Minibinder design against a bacterial AbiEii/AbiGii toxin family nucleotidyl transferase

Target sequence: MELQKKLVNLCAALNRAGIKYVVVGGCAVILHGYFRTTHDIDLLVEPSLENIRRLKKALYAFLGSDEVFDIRDDDIMRYAVVRFAPESEAIAIDLIGKIGKITFETTTNDIEEVEIEGIKIPVYGLTTLIETKKGVRAKEDLLFLRCKKEYIEREHK

Starting binder: QEEREFDDYIRFIPAGGKPTLEDVLDLLDIAGVDVDEDVEKVIADLLEDMDAAINEDDEDEDLVFDAYFQDSNGKEFRLTIELIKN

Here is the predicted structure of the unmutated complex.
């Protein structure tokens, strides 16, 4: 199954359940138009108990895997990343409550919306992506993101 | 205001295995860790220890692995990987 189709279907399920989330990481860079692959879907989520419990129900309904219930309600507040990789899927779903100082609530003014097949997908904006990516593996992504940001700024003048 | 936000980095809920080196490096990138060659070596050693423990552990119990390291900026981190067994 192609990553884009899995991402779109997951986001459709999350939208129907009213989950507070933003796509981050490699999928966010791809959604901004960078041509590369990934096998993870990374979600920055609002870490309240209400949102997490609703998220777990939505994931269970989407995946049908009892392994969803191994995610503790407070894991998102205790761990930087909770990776959920059920055997029934070829792709991992990463749940993140905070990236450095950035939370769901602090990033709401730099969330972009990408629409694919009628599904509206909230994605980190270019500025937030540039600010959060680090390390040697981020260099190619950063080059793309900076070039795209400069291109958009020239075109929107 | 001291925090655990970097003490327990990853809870891995796998259906049947340990993460690869690439998986862990991807997660550290998302978490904002500035990965260099020394960090990669620490993680590779941790994964080798996990392989040894998994091969010896026939019981159905969760395994917890910790590694401590500094990134290239001098920030200290604790990587915890918890493997949930079926």
């Amino acid at each position: 199954m192609e990553l884009q189709k899995k991402l779109v279907n997951l986001c459709a399920a999350l939208n129907r359940a009213g989950i507070k989330y933003v796509v981050v990481g490699g999928c966010a860079v791809i959604l901004h138009g960078y041509f590369r692959t990934t096998h993870d879907i990374d979600l920055l989520v609002e870490p309240s108990l209400e949102n997490i419990r609703r998220l777990k129900k939505a994931l269970y309904a989407f995946l049908g895997s009892d392994e969803v219930f191994d995610i503790r309600d407070d894991d998102i507040m205790r761990y930087a990343v909770v990776r959920f990789a059920p055997e029934s899927e070829a792709i991992a779903i990463d749940l993140i409550g905070k990236i450095g100082k950035i939370t769901f609530e602090t990033t709401t003014n730099d969330i972009e919306e990408v629409e694919i097949e009628g599904i509206k997908i909230p994605v980190y904006g270019l500025t937030t992506l540039i600010e959060t990516k680090k390390g040697v593996r981020a260099k190619e992504d950063l080059l793309f993101l900076r070039c795209k940001k400069e291109y958009i700024e020239r075109e929107h003048k | 205001q001291e925090e655990r936000e970097f003490d327990d980095y990853i809870r891995f809920i796998p259906a049947g295995g340990k993460p690869t080196l690439e998986d862990v490096l991807d997660l550290l990138d998302i978490a904002g860790v500035d990965v260099d060659e020394d960090v990669e070596k620490v993680i590779a050693d941790l994964l080798e220890d996990m392989d040894a423990a998994i091969n010896e552990d026939d019981e159905d119990e969760d395994l917890v692995f910790d590694a401590y390291f500094q990134d290239s900026n001098g920030k200290e981190f604790r990587l915890t990987i918890e493997l949930i067994k079926n």

All structures and binding outcomes here are computed, with no experimental measurement behind them.

Mutant 1. Arg4Phe + Ile13Gln + Glu22Gln is a poorer predicted binder than the start. Ile13, in the binder's first strand, lies against target Asp70 and Ile71, while Glu22, in its first helix, forms a salt bridge with target Arg137. Losing a hydrophobic side chain and a charge could both matter, but the mutant cannot be placed reliably on the target.

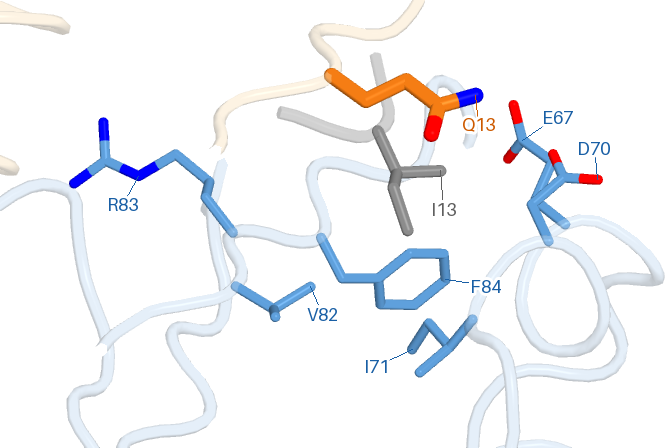
Ile13Gln near target Asp70 and Ile71, with the old side chain gray, the new one orange and target residues blue. Only one of the repeated predictions is pictured each time, with dashes for its possible hydrogen bonds; the description keeps to bonds found in a majority of the models.

Mutant 2. Asp8Glu + Arg11Met + Leu27Tyr + Ile30Met is predicted to be tolerated, with no gain over the start. This is despite removing the charge that pairs binder Arg11 with target Asp75 and altering two hydrophobic contacts of the first helix. The modelled pose is uncertain, so what replaces them is unknown.

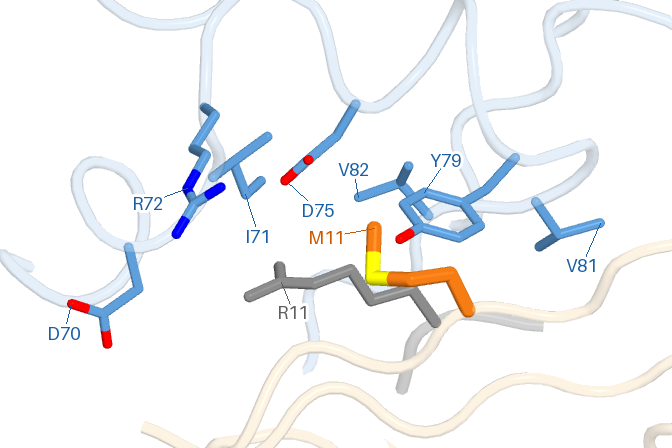
Arg11Met with target Asp70, Arg72, Asp75 and Tyr79.

Mutant 3. Arg4Lys + Asp8Gln + Arg11Ile + Glu22Gln leaves predicted binding about level. Neither Ile11 nor Gln22 can form the original salt bridges to target Asp75 and Arg137. Without a dependable pose, this is only weak evidence that those bridges are dispensable.

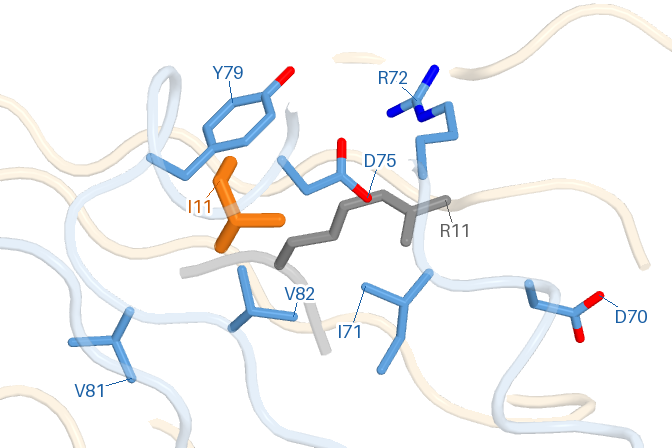
Arg11Ile with target Asp75, Tyr79 and Val82.

Mutant 4. Gly32Asp + Lys75Gln is expected to leave affinity much the same. Binder loop residue Asp32 gains a salt bridge to target Lys134, and Gln75 removes a positive charge near that lysine. However, binder Ala15 loses its contacts with target Ala85, Pro86 and Glu87, perhaps cancelling the benefit. The start remains the best design so far.

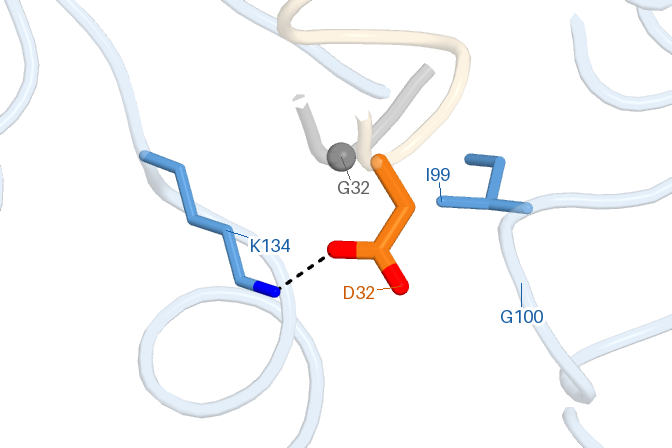
Gly32Asp with target Gly100 and Lys134.

Mutant 5. Ile10Lys + Val35Trp is predicted to be damaging. Both original side chains only graze the target, Ile10 at Tyr79 and Val81, and Val35 at Val136. Charge or bulk may fit poorly beside these largely hydrophobic groups, though the complex is too uncertain to tell.

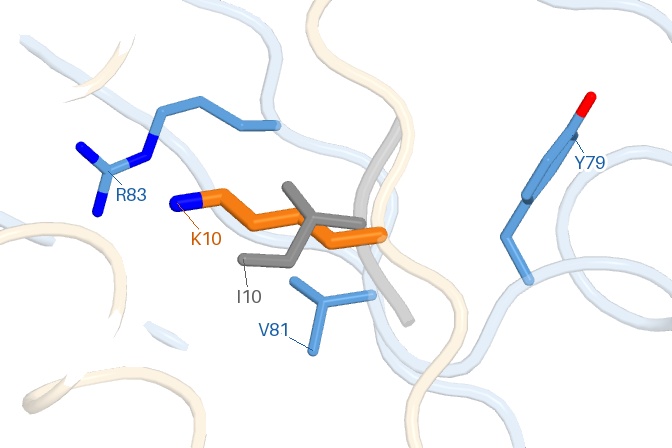
Ile10Lys with target Tyr79, Val81 and Arg83.

Mutant 6. Glu82Phe + Ile84Gly, in the binder's third strand, is predicted to be neutral and is not kept. Phe82 trades a salt bridge with target Arg72 for packing against target Tyr79, while Gly84 gives up contact with target Asp70. Binder Pro14 gains contacts as Ala15 loses them, so the exchanges may roughly balance.

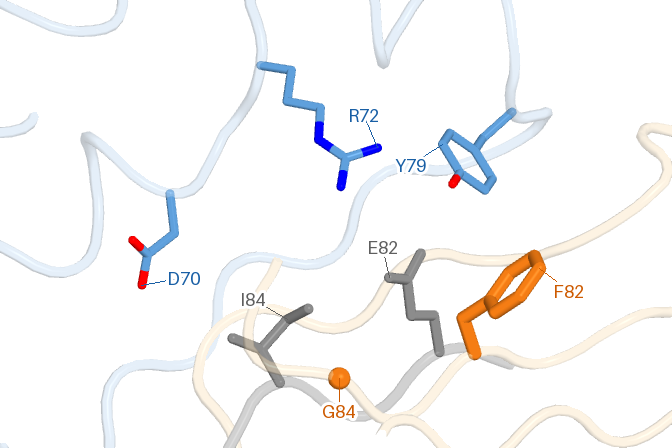
Glu82Phe + Ile84Gly with target Asp70, Arg72 and Tyr79.

Mutant 7. Ile10Met + Glu22Gln + Asp23Arg + Leu27Ile is expected to reduce affinity. Binder Glu22 and Asp23 pair with target Arg137 and Arg83, and the edits neutralize one acid and reverse the other's charge. Repulsion from target Arg83 is plausible, but no trustworthy pose confirms it.

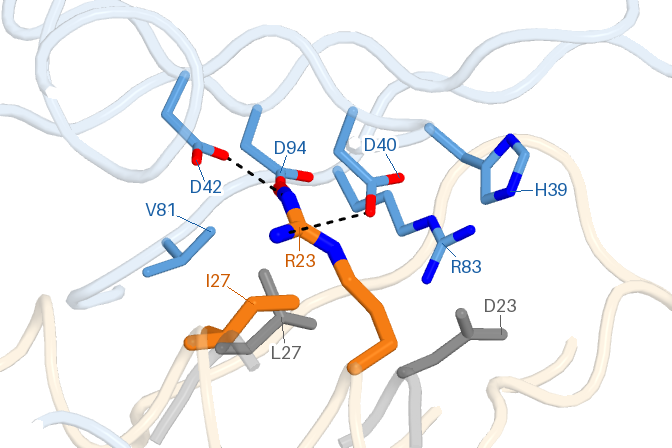
Asp23Arg + Leu27Ile with target Val81, Arg83 and Asp94.

Mutant 8. Tyr9Leu + Ala15His is predicted to be advantageous and becomes the best design so far. Leu9 keeps the backbone hydrogen bond to target Ala80, though not that to Val81. In the loop after the first strand, His15 reaches target Glu67 in place of alanine's contacts with target Ala85, Pro86 and Glu87. A larger polar side chain may suit this acidic area, but neither edit is tested alone.

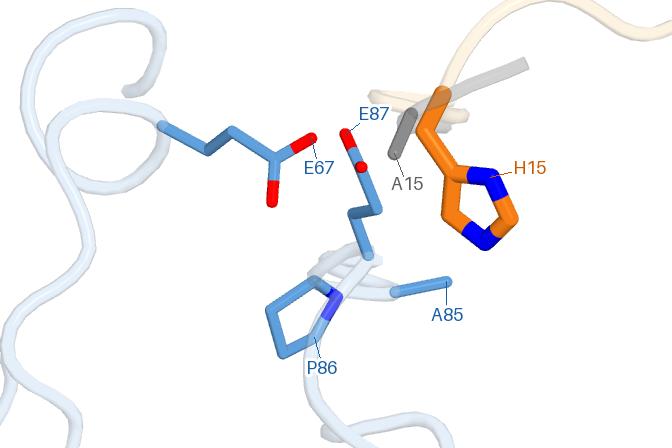
Ala15His with target Glu67, Ala85, Pro86 and Glu87.

Mutant 9. His15Asn + Leu27Gln + Asp29Trp is predicted to diminish binding sharply relative to mutant 8. It replaces the histidine touching target Glu67, puts a polar group where leucine meets target Val81, and removes the acid pairing with target Arg137. Any of these could contribute, and the binder's placement becomes unreliable.

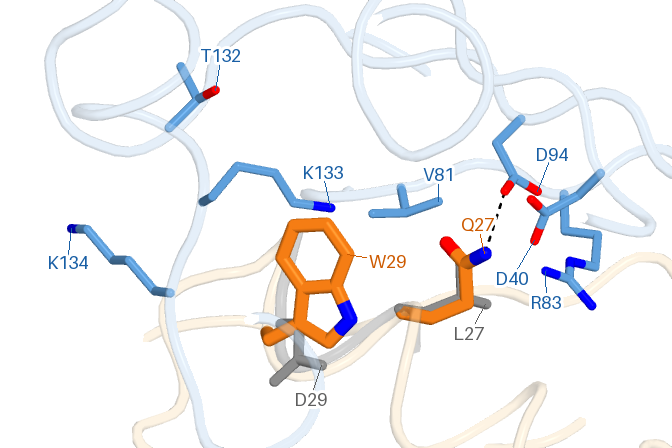
Leu27Gln + Asp29Trp with target Val81, Arg83, Asp94 and Lys134.

Mutant 10. Ile10Val + Phe12Met + His15Asn is inferior to mutant 8 by the score. Val10 and Met12 keep their predecessors' contacts, but Asn15 leaves target Glu67 and only brushes Glu87. Binder Leu27 also loses touch with target Asp94. The shorter reach at position 15 is a possible cause.

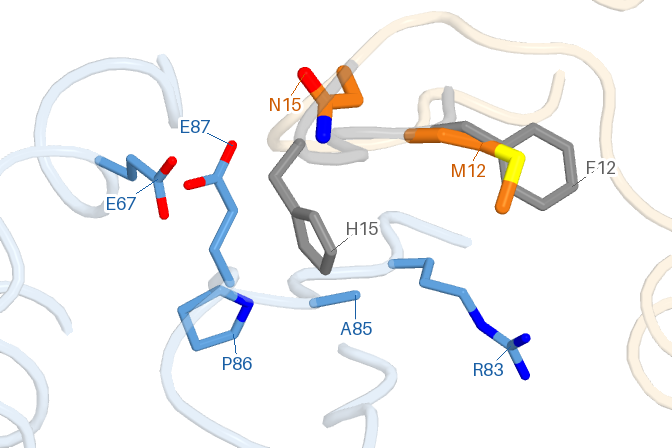
His15Asn + Phe12Met with target Glu67, Arg83 and Glu87.

Mutant 11. Arg11Lys + Glu22Tyr + Leu27Trp + Ile30Leu is a poorer predicted binder than mutant 8. Lys11 preserves the salt bridge to target Asp75, while Trp27 and Leu30 still pack against the target's strands. Target Arg137, however, loses its salt bridges to binder positions 22 and 29, which a backbone hydrogen bond from Tyr22 may not make up for.

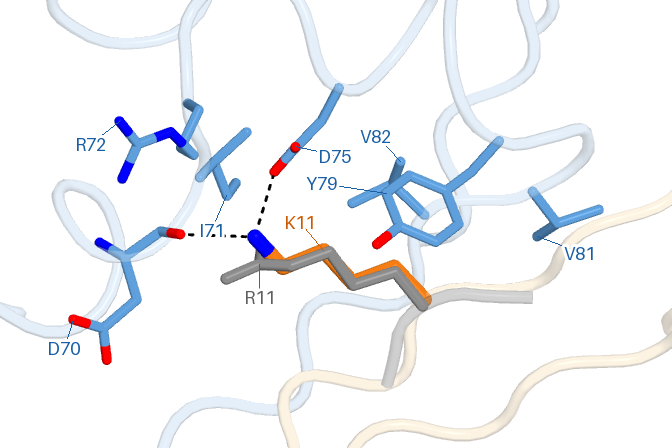
Arg11Lys with target Asp70, Arg72, Asp75 and Tyr79.

Mutant 12. Phe12Trp + Leu27Ile + Asp34Gly + Glu40Tyr is predicted to diminish binding. Trp12 still rests on target Arg83, Ile27 misses target Asp94, and Gly34 and Tyr40 make no lasting contact. Binder Leu25 and Asp29 both leave target Arg137, with Asp29 turning to target Lys133. That shift may be the cost, and mutant 8 stays the best design so far.

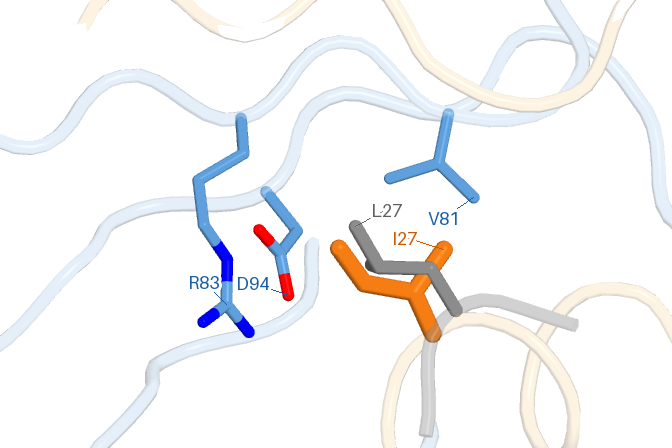
Leu27Ile with target Val81, Arg83 and Asp94.

Mutant 13. Phe12Tyr + Asp34His + Val35Ile + Ala44Ser is expected to enhance affinity and replaces mutant 8. Tyr12 keeps an aromatic ring against target Arg83, His34 gains contact with target Lys134, Ile35 loosens from target Arg137, and Ser44 makes no steady contact. Binder Asp8 picks up target Ala80 and a salt bridge to Lys98. These gains may outweigh the loss of binder Asp23's bridge to target Arg83. Binder Leu27 again leaves target Asp94, so that contact seems optional.

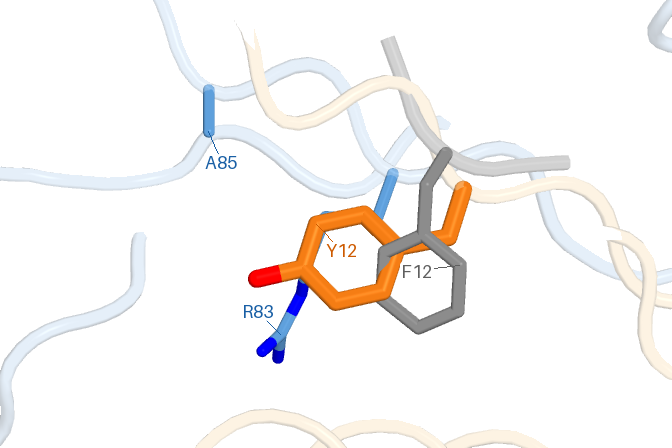
Phe12Tyr with target Arg83 and Ala85.

Mutant 14. Asp8Glu + Asp23Ala + Ile30Thr + Glu82Asp is superior to mutant 13 by the score and is carried forward. Glu8 and Asp82 lose the salt bridges to target Lys98 and Arg72, and Thr30 sits more loosely against target Asp42 and Ile96. Ala23 retains a backbone hydrogen bond to target Arg83. Binder Asp26 switches from target Arg137 to Arg83, and Asp29 also loses its Arg137 bridge. These contacts do not explain the improvement.

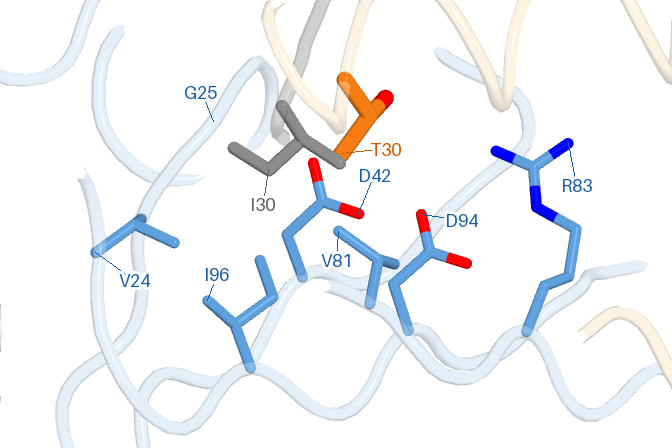
Ile30Thr with target Asp42, Val81, Arg83 and Ile96.

Mutant 15. Ile10Val + Pro14Ala + Glu76Lys is predicted to boost binding and becomes the best design so far. Val10 and Ala14 touch the target as lightly as before, and Lys76 has no stable partner there. Binder Ile13 gains packing against target Val82, and Asp26 returns from target Arg83 to Arg137. The effect may be indirect, perhaps because removing proline lets the first strand settle.

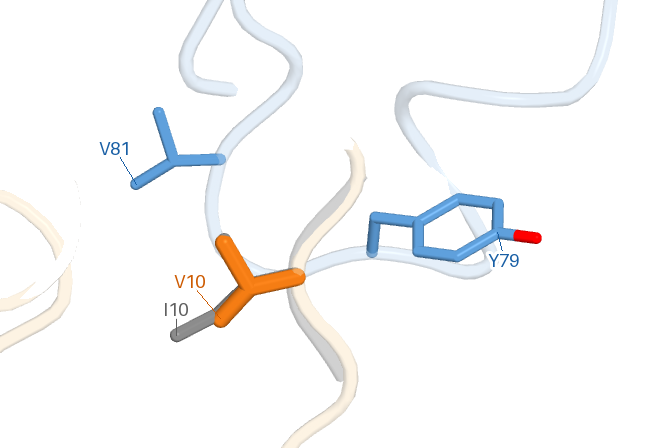
Ile10Val with target Tyr79 and Val81.

Mutant 16. Asp29Asn + Ile35Tyr is predicted to be tolerated, roughly matching mutant 15, and is not kept. Asn29 adds hydrogen bonds to the backbone of target Val136 and Arg137. Tyr35 lies against target Val136 and hydrogen bonds to Arg137. The extra contacts bring no clear gain, possibly because exposed polar groups already bond well with water.

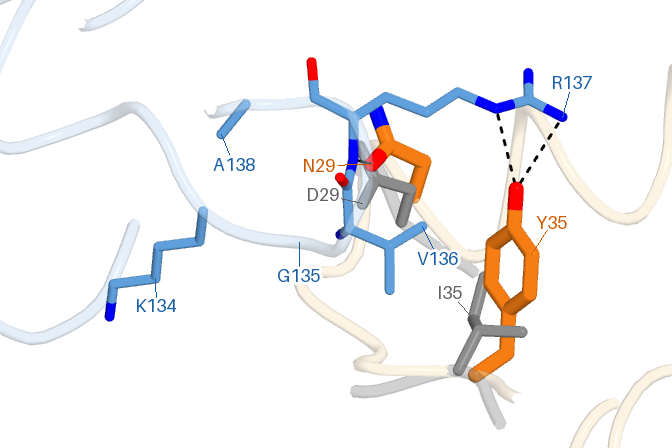
Asp29Asn + Ile35Tyr with target Val136 and Arg137.

The best design overall is mutant 15, which combines the edits of mutants 8, 13, 14 and 15. It is a far better predicted binder than the start, and its interface is modelled with confidence.

Final binder: QEEREFDELVRYIAHGGKPTLEAVLDLLDTAGVHIDEDVEKVISDLLEDMDAAINEDDEDEDLVFDAYFQDSNGKKFRLTIDLIKN

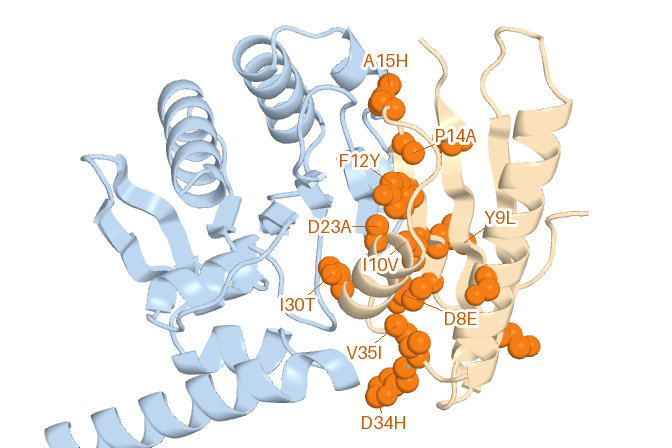
The whole final complex, with the target pale blue, the binder pale orange and side chains that differ from the start as orange spheres.

The predictions favor a binder strand that pairs with the target backbone from Ala80 to Ala85, through binder positions 9, 11, 13 and 15. Along it, they favor leucine at 9 against target Tyr79, an aromatic ring at 12 over target Arg83, and a hydrophobic residue at 13 against target Ile71 and Val82. Arg11 pairs with target Asp75, although mutants lacking that charge hold level with the start. His15 ends up nestled among target Glu67, Phe84, Pro86 and Glu87, hydrogen bonded to target Asp70.

On the binder's first helix, the predictions favor acids at 22 and 26 for target Arg137, leucine at 27 against target Val81 and Arg83, and small residues at 23 and 30. No mutant that replaces Glu22 or Leu27 improves on its parent. The edits to avoid are those found only in poorer predicted binders, including Ile13Gln, His15Asn, Asp23Arg, Leu27Ile and the pairing of Leu27Gln with Asp29Trp. Every mutant carries several edits, so these single-position preferences remain inferences.